Q: The target is a ferric uptake regulator family protein from Streptomyces, possibly a single domain, and the binder is an antibody Fv.

Target: MITPPRWGCAEWRRENLLAAISEQGGEWTVGRVKQIYRRWLRRHIYRHTIRLDLARLHRDGHLDRHGDGTPRRFYTLRQEGATS

Starting design: VH: EVKLHQSGAELVNPGASVKISCKAPGYDSTDYDIEWVKQRPGHGLEWIGEIDLDDGETNYNEKFKDKATFTADTSSNTAYMQLSSLTSDDSAVYYCAKDDTTYWGQGTTVTVSS VL: DIELTQSPSSMYASLGERVTITCKASQDIDEVLNWFQQKPGKSPKTLIYHADELKDGVPSRFSGSGSGQDYSLIISSLEFEDMGIYYCLQLYSKPGTFGGGTKLELK

The predicted pose of the binder on its target:
């Protein structure tokens, strides 16, 4: 049975964010995520929420974090198991 | 390292206004926010609010919404906080911070005379 | 508003000692908690974000732990330069709120 999506729920938000990152690839900054979240949630989303979502996807092994100690932090999809 | 540069100390009369600047030396995107924090001796630290440099949206602590006003000049990567109708309770050190307080400015002391 | 209760409010410790400072939140803050240090006359210096992530350039003797409502900052072997006041900050819910601070002094 398919349950209606719970818009803005942290689990739903992170699952869909990971799906978008997986589909689109490339470099993901807080600003890039903010643009997608505004469309999905149709409301303001604070940057600290986005930073938490990216940090949790990174902690859980889904993303690689880049740009530590620089003005521009971004994430890329972790290509674990991409080795042959 | 990344440092935020704040404007200098202010000595002001009650009832006046003051405008504090906070410049990020980033020179790259405006993809960040600036938080503002008040510190008084014996009163700890208080989060005043934040401004998003990309779209200018603000979020104020309700306690400060009639006291503080945030603006920004994205061409210079500079955020501003204006404090209005100053009283002695506004005498404090004010900090700006970037990216959920990951980086802090040096602080700006505001002293409201008697 | 979420209240953060730091313990102890002040303490004395010897060089080389393991120091633990706690921060208890009035509700679950899902590890959205920062630790920072402030020395007299200086701006704050962030040590740890998201409860357990050490900021680049911070000595490895600092670590953070915790979940839910209960969080700790640990200094594995106290150095002279570690004296100062330590604060926790939650950014889980607006407005952000700070703990009352823990003053750390040498014995």
């Amino acid at each position: 049975m398919i349950t209606p999506p719970r818009w803005g729920c942290a689990e739903w938000r992170r699952e869909n964010l990971l799906a978008a990152i997986s589909e689109q690839g490339g470099e993901w900054t807080v600003g890039r995520v903010k643009q997608i979240y505004r469309r999905w949630l149709r409301r303001h989303i604070y940057r600290h929420t986005i930073r938490l979502d990216l940090a949790r996807l990174h902690r859980d092994g889904h993303l690689d974090r880049h740009g530590d100690g620089t003005p521009r932090r971004f994430y890329t999809l972790r290509q674990e198991g991409a080795t042959s | 390292e990344v440092k935020l540069h704040q404007s200098g100390a202010e000595l002001v009369n009650p009832g006046a206004s003051v405008k504090i600047s906070c410049k990020a030396p980033g020179y790259d995107s405006t993809d960040y926010d600036i938080e503002w924090v008040k510190q008084r001796p014996g009163h700890g630290l208080e989060w005043i609010g934040e401004i998003d440099l990309d779209d200018g949206e603000t979020n104020y602590n309700e306690k400060f919404k009639d006291k503080a006003t945030f603006t920004a000049d994205t061409s210079s990567n500079t955020a501003y906080m204006q404090l209005s109708s100053l009283t002695s309770d506004d005498s404090a050190v004010y900090y700006c911070a970037k990216d959920d307080t990951t980086y802090w400015g040096q602080g700006t002391t505001v002293t409201v005379s008697s | 508003d979420i209240e953060l209760t730091q313990s102890p409010s002040s303490m004395y410790a010897s060089l080389g000692e393991r120091v633990t400072i706690t921060c208890k939140a009035s509700q679950d803050i899902d590890e959205v908690l920062n630790w920072f240090q402030q020395k007299p006359g200086k701006s704050p210096k962030t040590l740890i974000y998201h409860a357990d992530e050490l900021k680049d350039g911070v000595p490895s003797r600092f670590s953070g732990s915790g979940s839910g409502q209960d969080y700790s900052l640990i200094i594995s072997s106290l150095e002279f330069e570690d004296m100062g006041i330590y604060y926790c900050l939650q950014l889980y819910s607006k407005p952000g709120t700070f703990g009352g601070g823990t003053k750390l002094e040498l014995k």

How does the design sit?

A: Structures and outcomes here are all computed, with nothing measured in a lab. Numbering is sequential along each chain, and residues without a chain label are the target's.

Acidic loops face a basic, largely helical surface. Heavy-chain Asp31, Asp52 and Asp55 form salt bridges across Lys34, Arg38 and Arg47, while heavy-chain Asp33, Asp99 and Asp100 converge on Arg51. Light-chain Glu31 pairs with Arg56, and light-chain Leu91 and Lys94 meet His48. This design is the reference until a variant improves on it.

Q: What do heavy-chain D55I and D100G do?

A: Heavy-chain Asp55 bridges Lys34 and Arg38, and heavy-chain Asp100 rests against His48 and pairs with Arg51. The variant is less likely to bind, by the model, and has no reliable pose. Losing acids at two basic patches probably explains it.

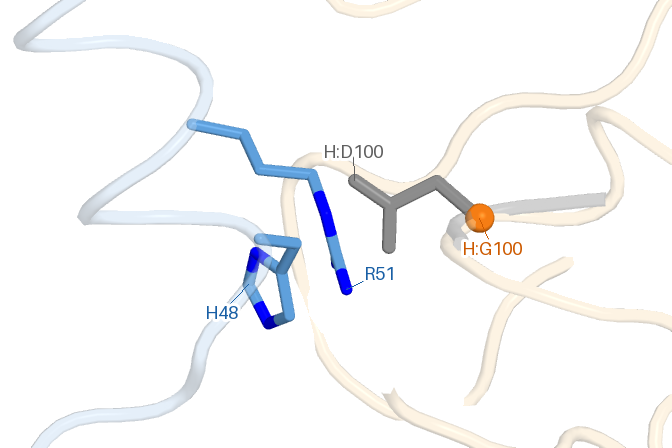
Heavy-chain D100G on the reference's pose near His48 and Arg51, with the old side chain gray, the new orange and target residues blue. Each close-up shows one of several predicted models, with close polar atoms joined by dashes; the text counts only contacts that most of the models share.

Q: And heavy-chain T102E with light-chain V32T?

A: Heavy-chain Thr102 has no steady contact, and light-chain Val32 grazes Leu52. This is a better predicted binder and becomes the reference. The glutamate forms a salt bridge with Arg73, while the new threonine only brushes His48 and Leu52. Contacts appear at Thr70, Ala55 and Asp68, though heavy-chain Glu57 loses its bridge to Arg38. The added charge pair is the likeliest benefit.

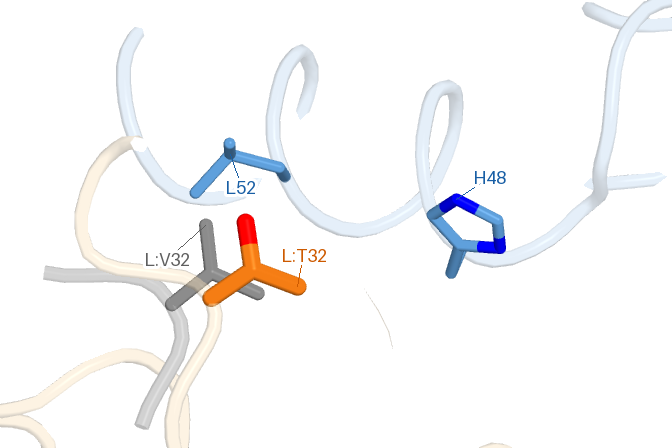
Light-chain V32T beside His48 and Leu52.

Q: What about heavy-chain D100E and light-chain L91S?

A: The aspartate contacts His48 and Arg51, and the leucine has a backbone hydrogen bond to His48. The swaps are predicted to destabilize the complex. Glutamate hydrogen-bonds to His48 and still touches Arg51, but the salt bridge goes, as does heavy-chain Asp99's packing there. Serine hardly reaches His48. The longer acid may fit poorly despite having the same charge.

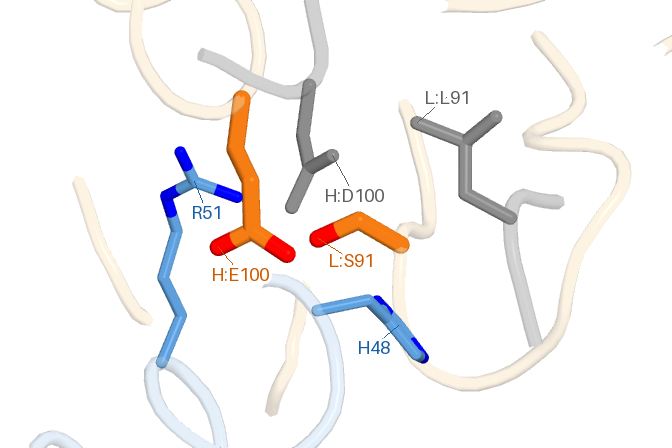
Heavy-chain D100E and light-chain L91S with His48 and Arg51.

Q: How does heavy-chain E102A fare with light-chain Y92Q?

A: The glutamate pairs with Arg73, and the tyrosine skims His48. The result is a poorer predicted binder. Alanine makes no lasting contact, glutamine stays marginal, and packing on Thr70 and Arg56 is lost. The missing Arg73 bridge is the plausible cause.

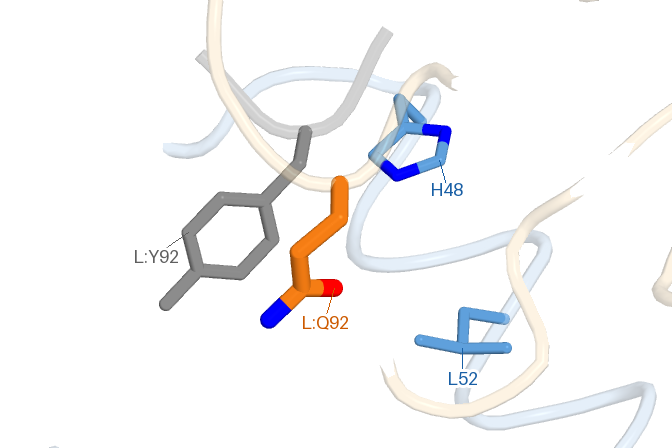
Light-chain Y92Q near His48 and Leu52.

Q: What happens with heavy-chain D33N and light-chain S93Y?

A: The aspartate lies against Arg47 and bridges Arg51, while the serine holds no contact. By the model, this variant is more likely to bind, so it becomes the reference. Asparagine keeps the packing and hydrogen-bonds to Arg51, and the tyrosine stays off the target. Light-chain His50 gains a backbone hydrogen bond to Arg56, and light-chain Asp56 a bridge to Arg65. With two other acids on Arg51, a neutral amide may ease charge crowding, though neither swap is seen alone.

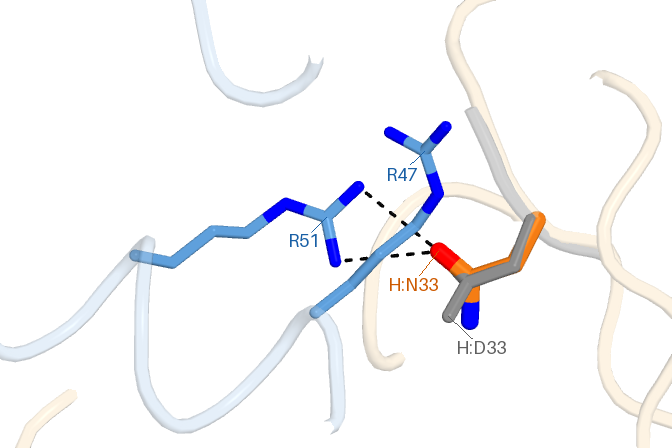
Heavy-chain D33N with Arg47 and Arg51.

Q: And heavy-chain D31S with D52Y?

A: Heavy-chain Asp31 hydrogen-bonds to Thr29 and the Gly31 backbone and pairs with Arg47. Heavy-chain Asp52 bridges Lys34 and Arg47. The variant is far less likely to bind, by the model, and its placement is uncertain. Arg47 loses both acidic partners, which probably removes an anchor.

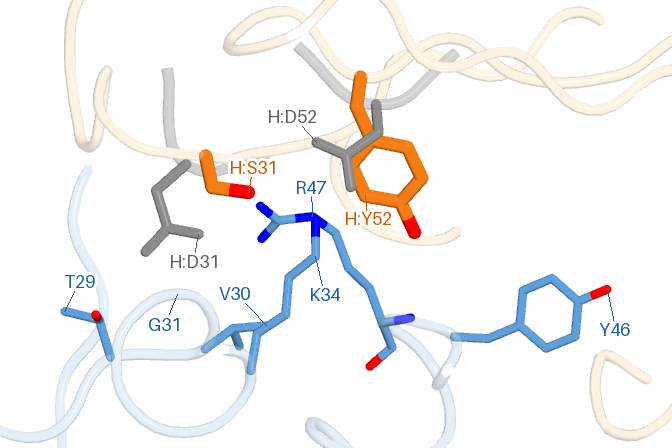
Heavy-chain D31S and D52Y on the reference's pose, near Thr29, Gly31, Lys34 and Arg47.

Q: What comes of heavy-chain S29Y and L53M with light-chain Y92K?

A: Neither heavy-chain residue has a steady contact, and the light-chain tyrosine just grazes His48. Together the swaps are predicted to stabilize the complex, and all are carried into a new reference. Heavy-chain Tyr29 packs against Pro71 and Arg72, while the methionine makes no contact and the lysine very little. Heavy-chain Pro25 and Lys98 now engage Pro71, although heavy-chain Tyr27 leaves it and light-chain Asp56 loses Arg65. Aromatic rings pack well against proline and arginine, so the new tyrosine is the likeliest contributor.

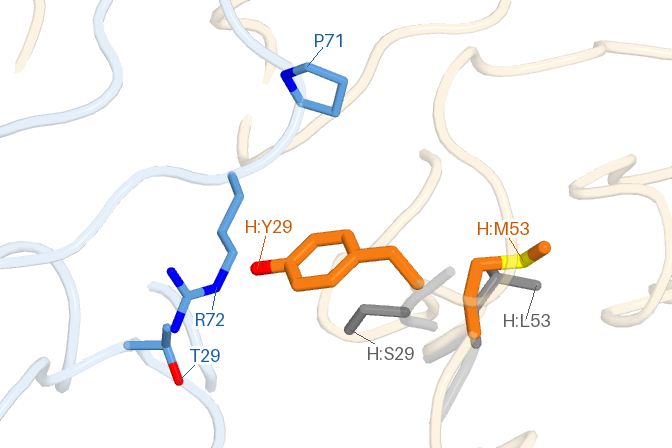
Heavy-chain S29Y and L53M with the target's Thr29, Pro71 and Arg72.

Q: What about heavy-chain Y32Q and E102Y?

A: The tyrosine lightly touches Arg47 and Arg51, and the glutamate bridges Arg73. This is a poorer predicted binder than the reference. Glutamine stays peripheral, and the new tyrosine only brushes Arg73. Heavy-chain Pro25 and Lys98 release Pro71, and a new bridge from light-chain Glu53 to Arg56 evidently does not compensate. As with alanine, heavy-chain position 102 seems to miss its acid.

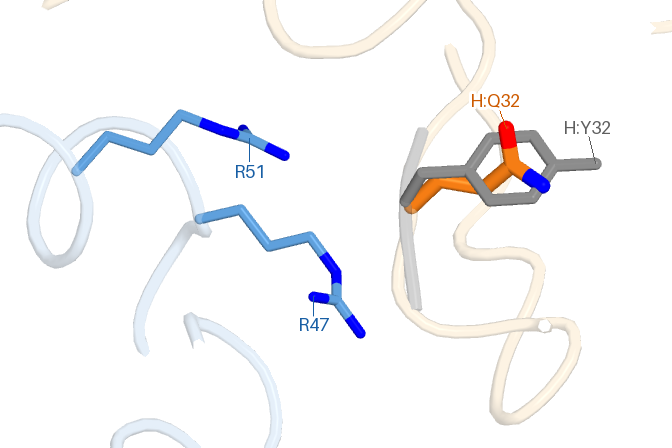
Heavy-chain Y32Q beside Arg47 and Arg51.

Q: And heavy-chain E57I with light-chain L91M?

A: The glutamate packs against and hydrogen-bonds to His44, and the leucine has its backbone bond to His48. The variant is about as likely to bind, by the model, so the reference stays. Isoleucine scarcely meets His44, suggesting that contact is dispensable. Methionine keeps the backbone bond that serine lacked, so a larger nonpolar side chain may help position this loop.

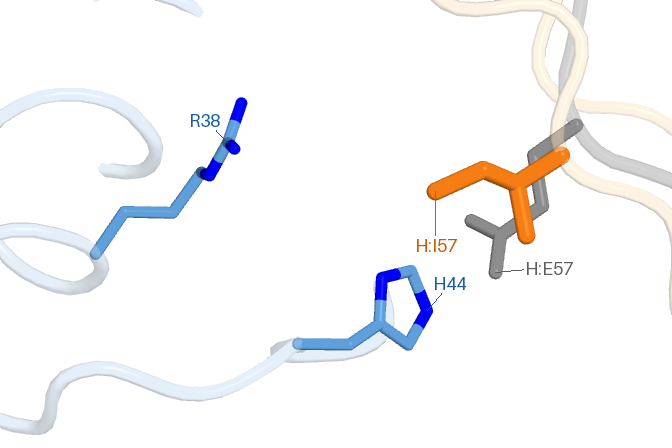
Heavy-chain E57I near Arg38 and His44.

Q: How do heavy-chain D54F and light-chain D52K fare?

A: The heavy-chain aspartate skims Arg47, and the light-chain one pairs with Arg59. The swaps are predicted to destabilize the complex. Phenylalanine only grazes Gln35 and Arg47, while lysine puts a positive charge beside Arg59. Light-chain His50 loses its bond to Arg56, though the heavy chain gains bonds to Arg47 and Lys34. Turning attraction into repulsion probably costs the most.

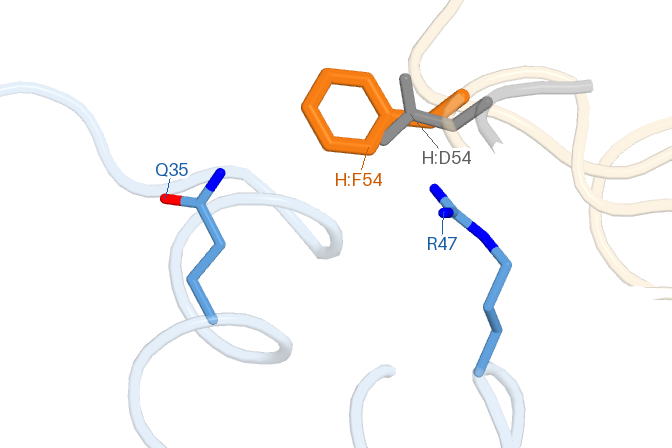
Heavy-chain D54F near Gln35 and Arg47.

Q: What about heavy-chain T30S and D99S?

A: The threonine brushes Arg47, and the aspartate packs and pairs with Arg51. By the model, the variant is less likely to bind. Heavy-chain Ser30 has no steady contact, and heavy-chain Ser99 offers Arg51 only a hydrogen bond. That downgrade seems to be tolerated less well here than at heavy-chain position 33.

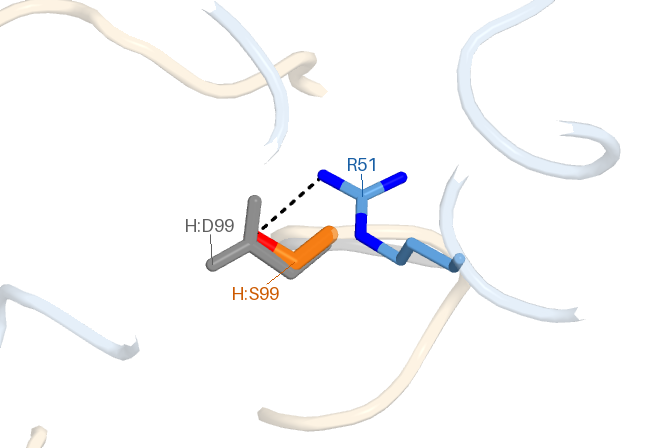
Heavy-chain D99S with Arg51.

Q: And heavy-chain N33S with D99I?

A: The asparagine rests on Arg47 and hydrogen-bonds to Arg51, which the aspartate bridges. The outcome is a far poorer predicted binder, with no dependable pose. Shortening one partner of Arg51 and making another nonpolar probably leaves its charge poorly satisfied.

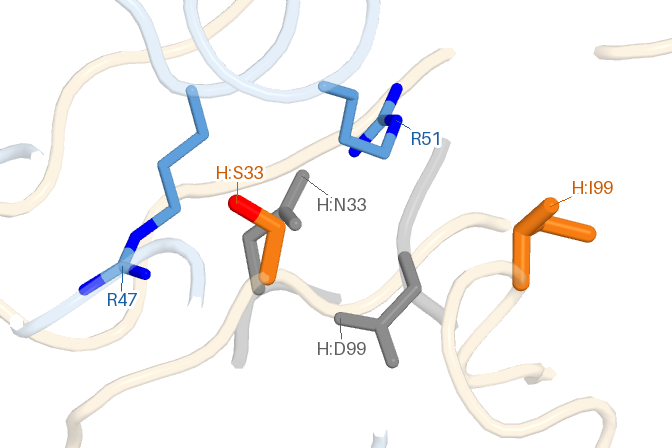
Heavy-chain N33S and D99I with Arg47 and Arg51.

Q: What do light-chain T32S and D56G do?

A: The threonine lightly touches His48 and Leu52, and the aspartate sits against the like-charged Asp68. Predicted stability is essentially unchanged, and the reference stands. Serine hydrogen-bonds to His48, and glycine removes both the packing and the repulsion. The contacts do not explain why this brings no gain.

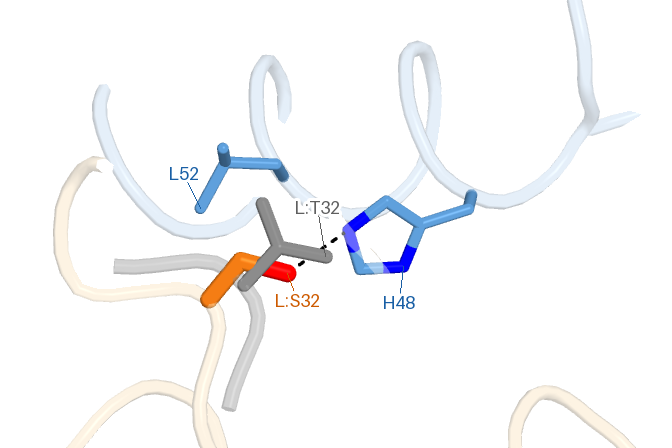
Light-chain T32S beside His48 and Leu52.

Q: How about heavy-chain D52Y with D55Q?

A: Both aspartates pair with Lys34, the first also with Arg47 and the second with Arg38. The swaps are predicted to destabilize the complex greatly, and no clear pose emerges. Neutral side chains presumably cannot replace these charge pairs, and tyrosine may also be too bulky.

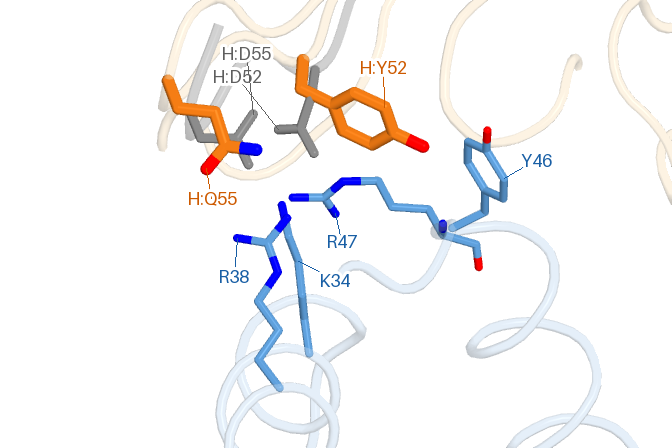
Heavy-chain D52Y and D55Q on the reference's pose, near Lys34, Arg38 and Arg47.

Q: And heavy-chain D31W with D100Y?

A: The first aspartate contacts Thr29, Gly31 and Arg47, and the second His48 and Arg51. The variant is much less likely to bind, by the model, and cannot be placed with confidence. Large rings probably disrupt both compact polar networks.

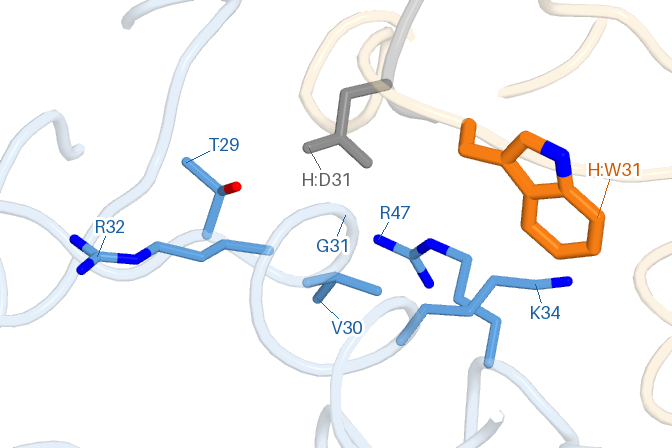
Heavy-chain D31W near Thr29, Gly31 and Arg47.

Q: Which design is best overall?

A: The reference carrying heavy-chain S29Y, D33N, L53M and T102E with light-chain V32T, Y92K and S93Y. It is a far better predicted binder than the start, with a confidently modelled interface.

Final design: VH: EVKLHQSGAELVNPGASVKISCKAPGYDYTDYNIEWVKQRPGHGLEWIGEIDMDDGETNYNEKFKDKATFTADTSSNTAYMQLSSLTSDDSAVYYCAKDDTEYWGQGTTVTVSS VL: DIELTQSPSSMYASLGERVTITCKASQDIDETLNWFQQKPGKSPKTLIYHADELKDGVPSRFSGSGSGQDYSLIISSLEFEDMGIYYCLQLKYKPGTFGGGTKLELK

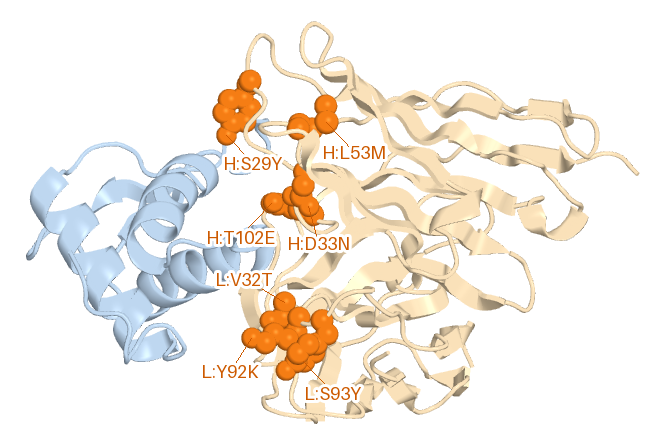
The final complex, with the target pale blue, the binder pale orange and side chains that differ from the start as orange spheres.

Q: What does this target want from a binder?

A: The predictions favor short acids at heavy-chain positions 31, 52 and 55 for Lys34, Arg38 and Arg47, and at 99 and 100 for Arg51, with asparagine suiting neighbouring position 33. At the edges, they favor heavy-chain Glu102 for Arg73, an aromatic at heavy-chain 29 for Pro71 and Arg72, and an acid at light-chain 52 for Arg59. Leucine or methionine suits light-chain 91, while heavy-chain 57 and light-chain 32 and 56 look tolerant.

Because swaps come in groups, each position's share is inferred. Still, the predictions argue against neutral or bulky replacements for the core aspartates, a longer acid at heavy-chain 100, and a positive charge facing Arg59.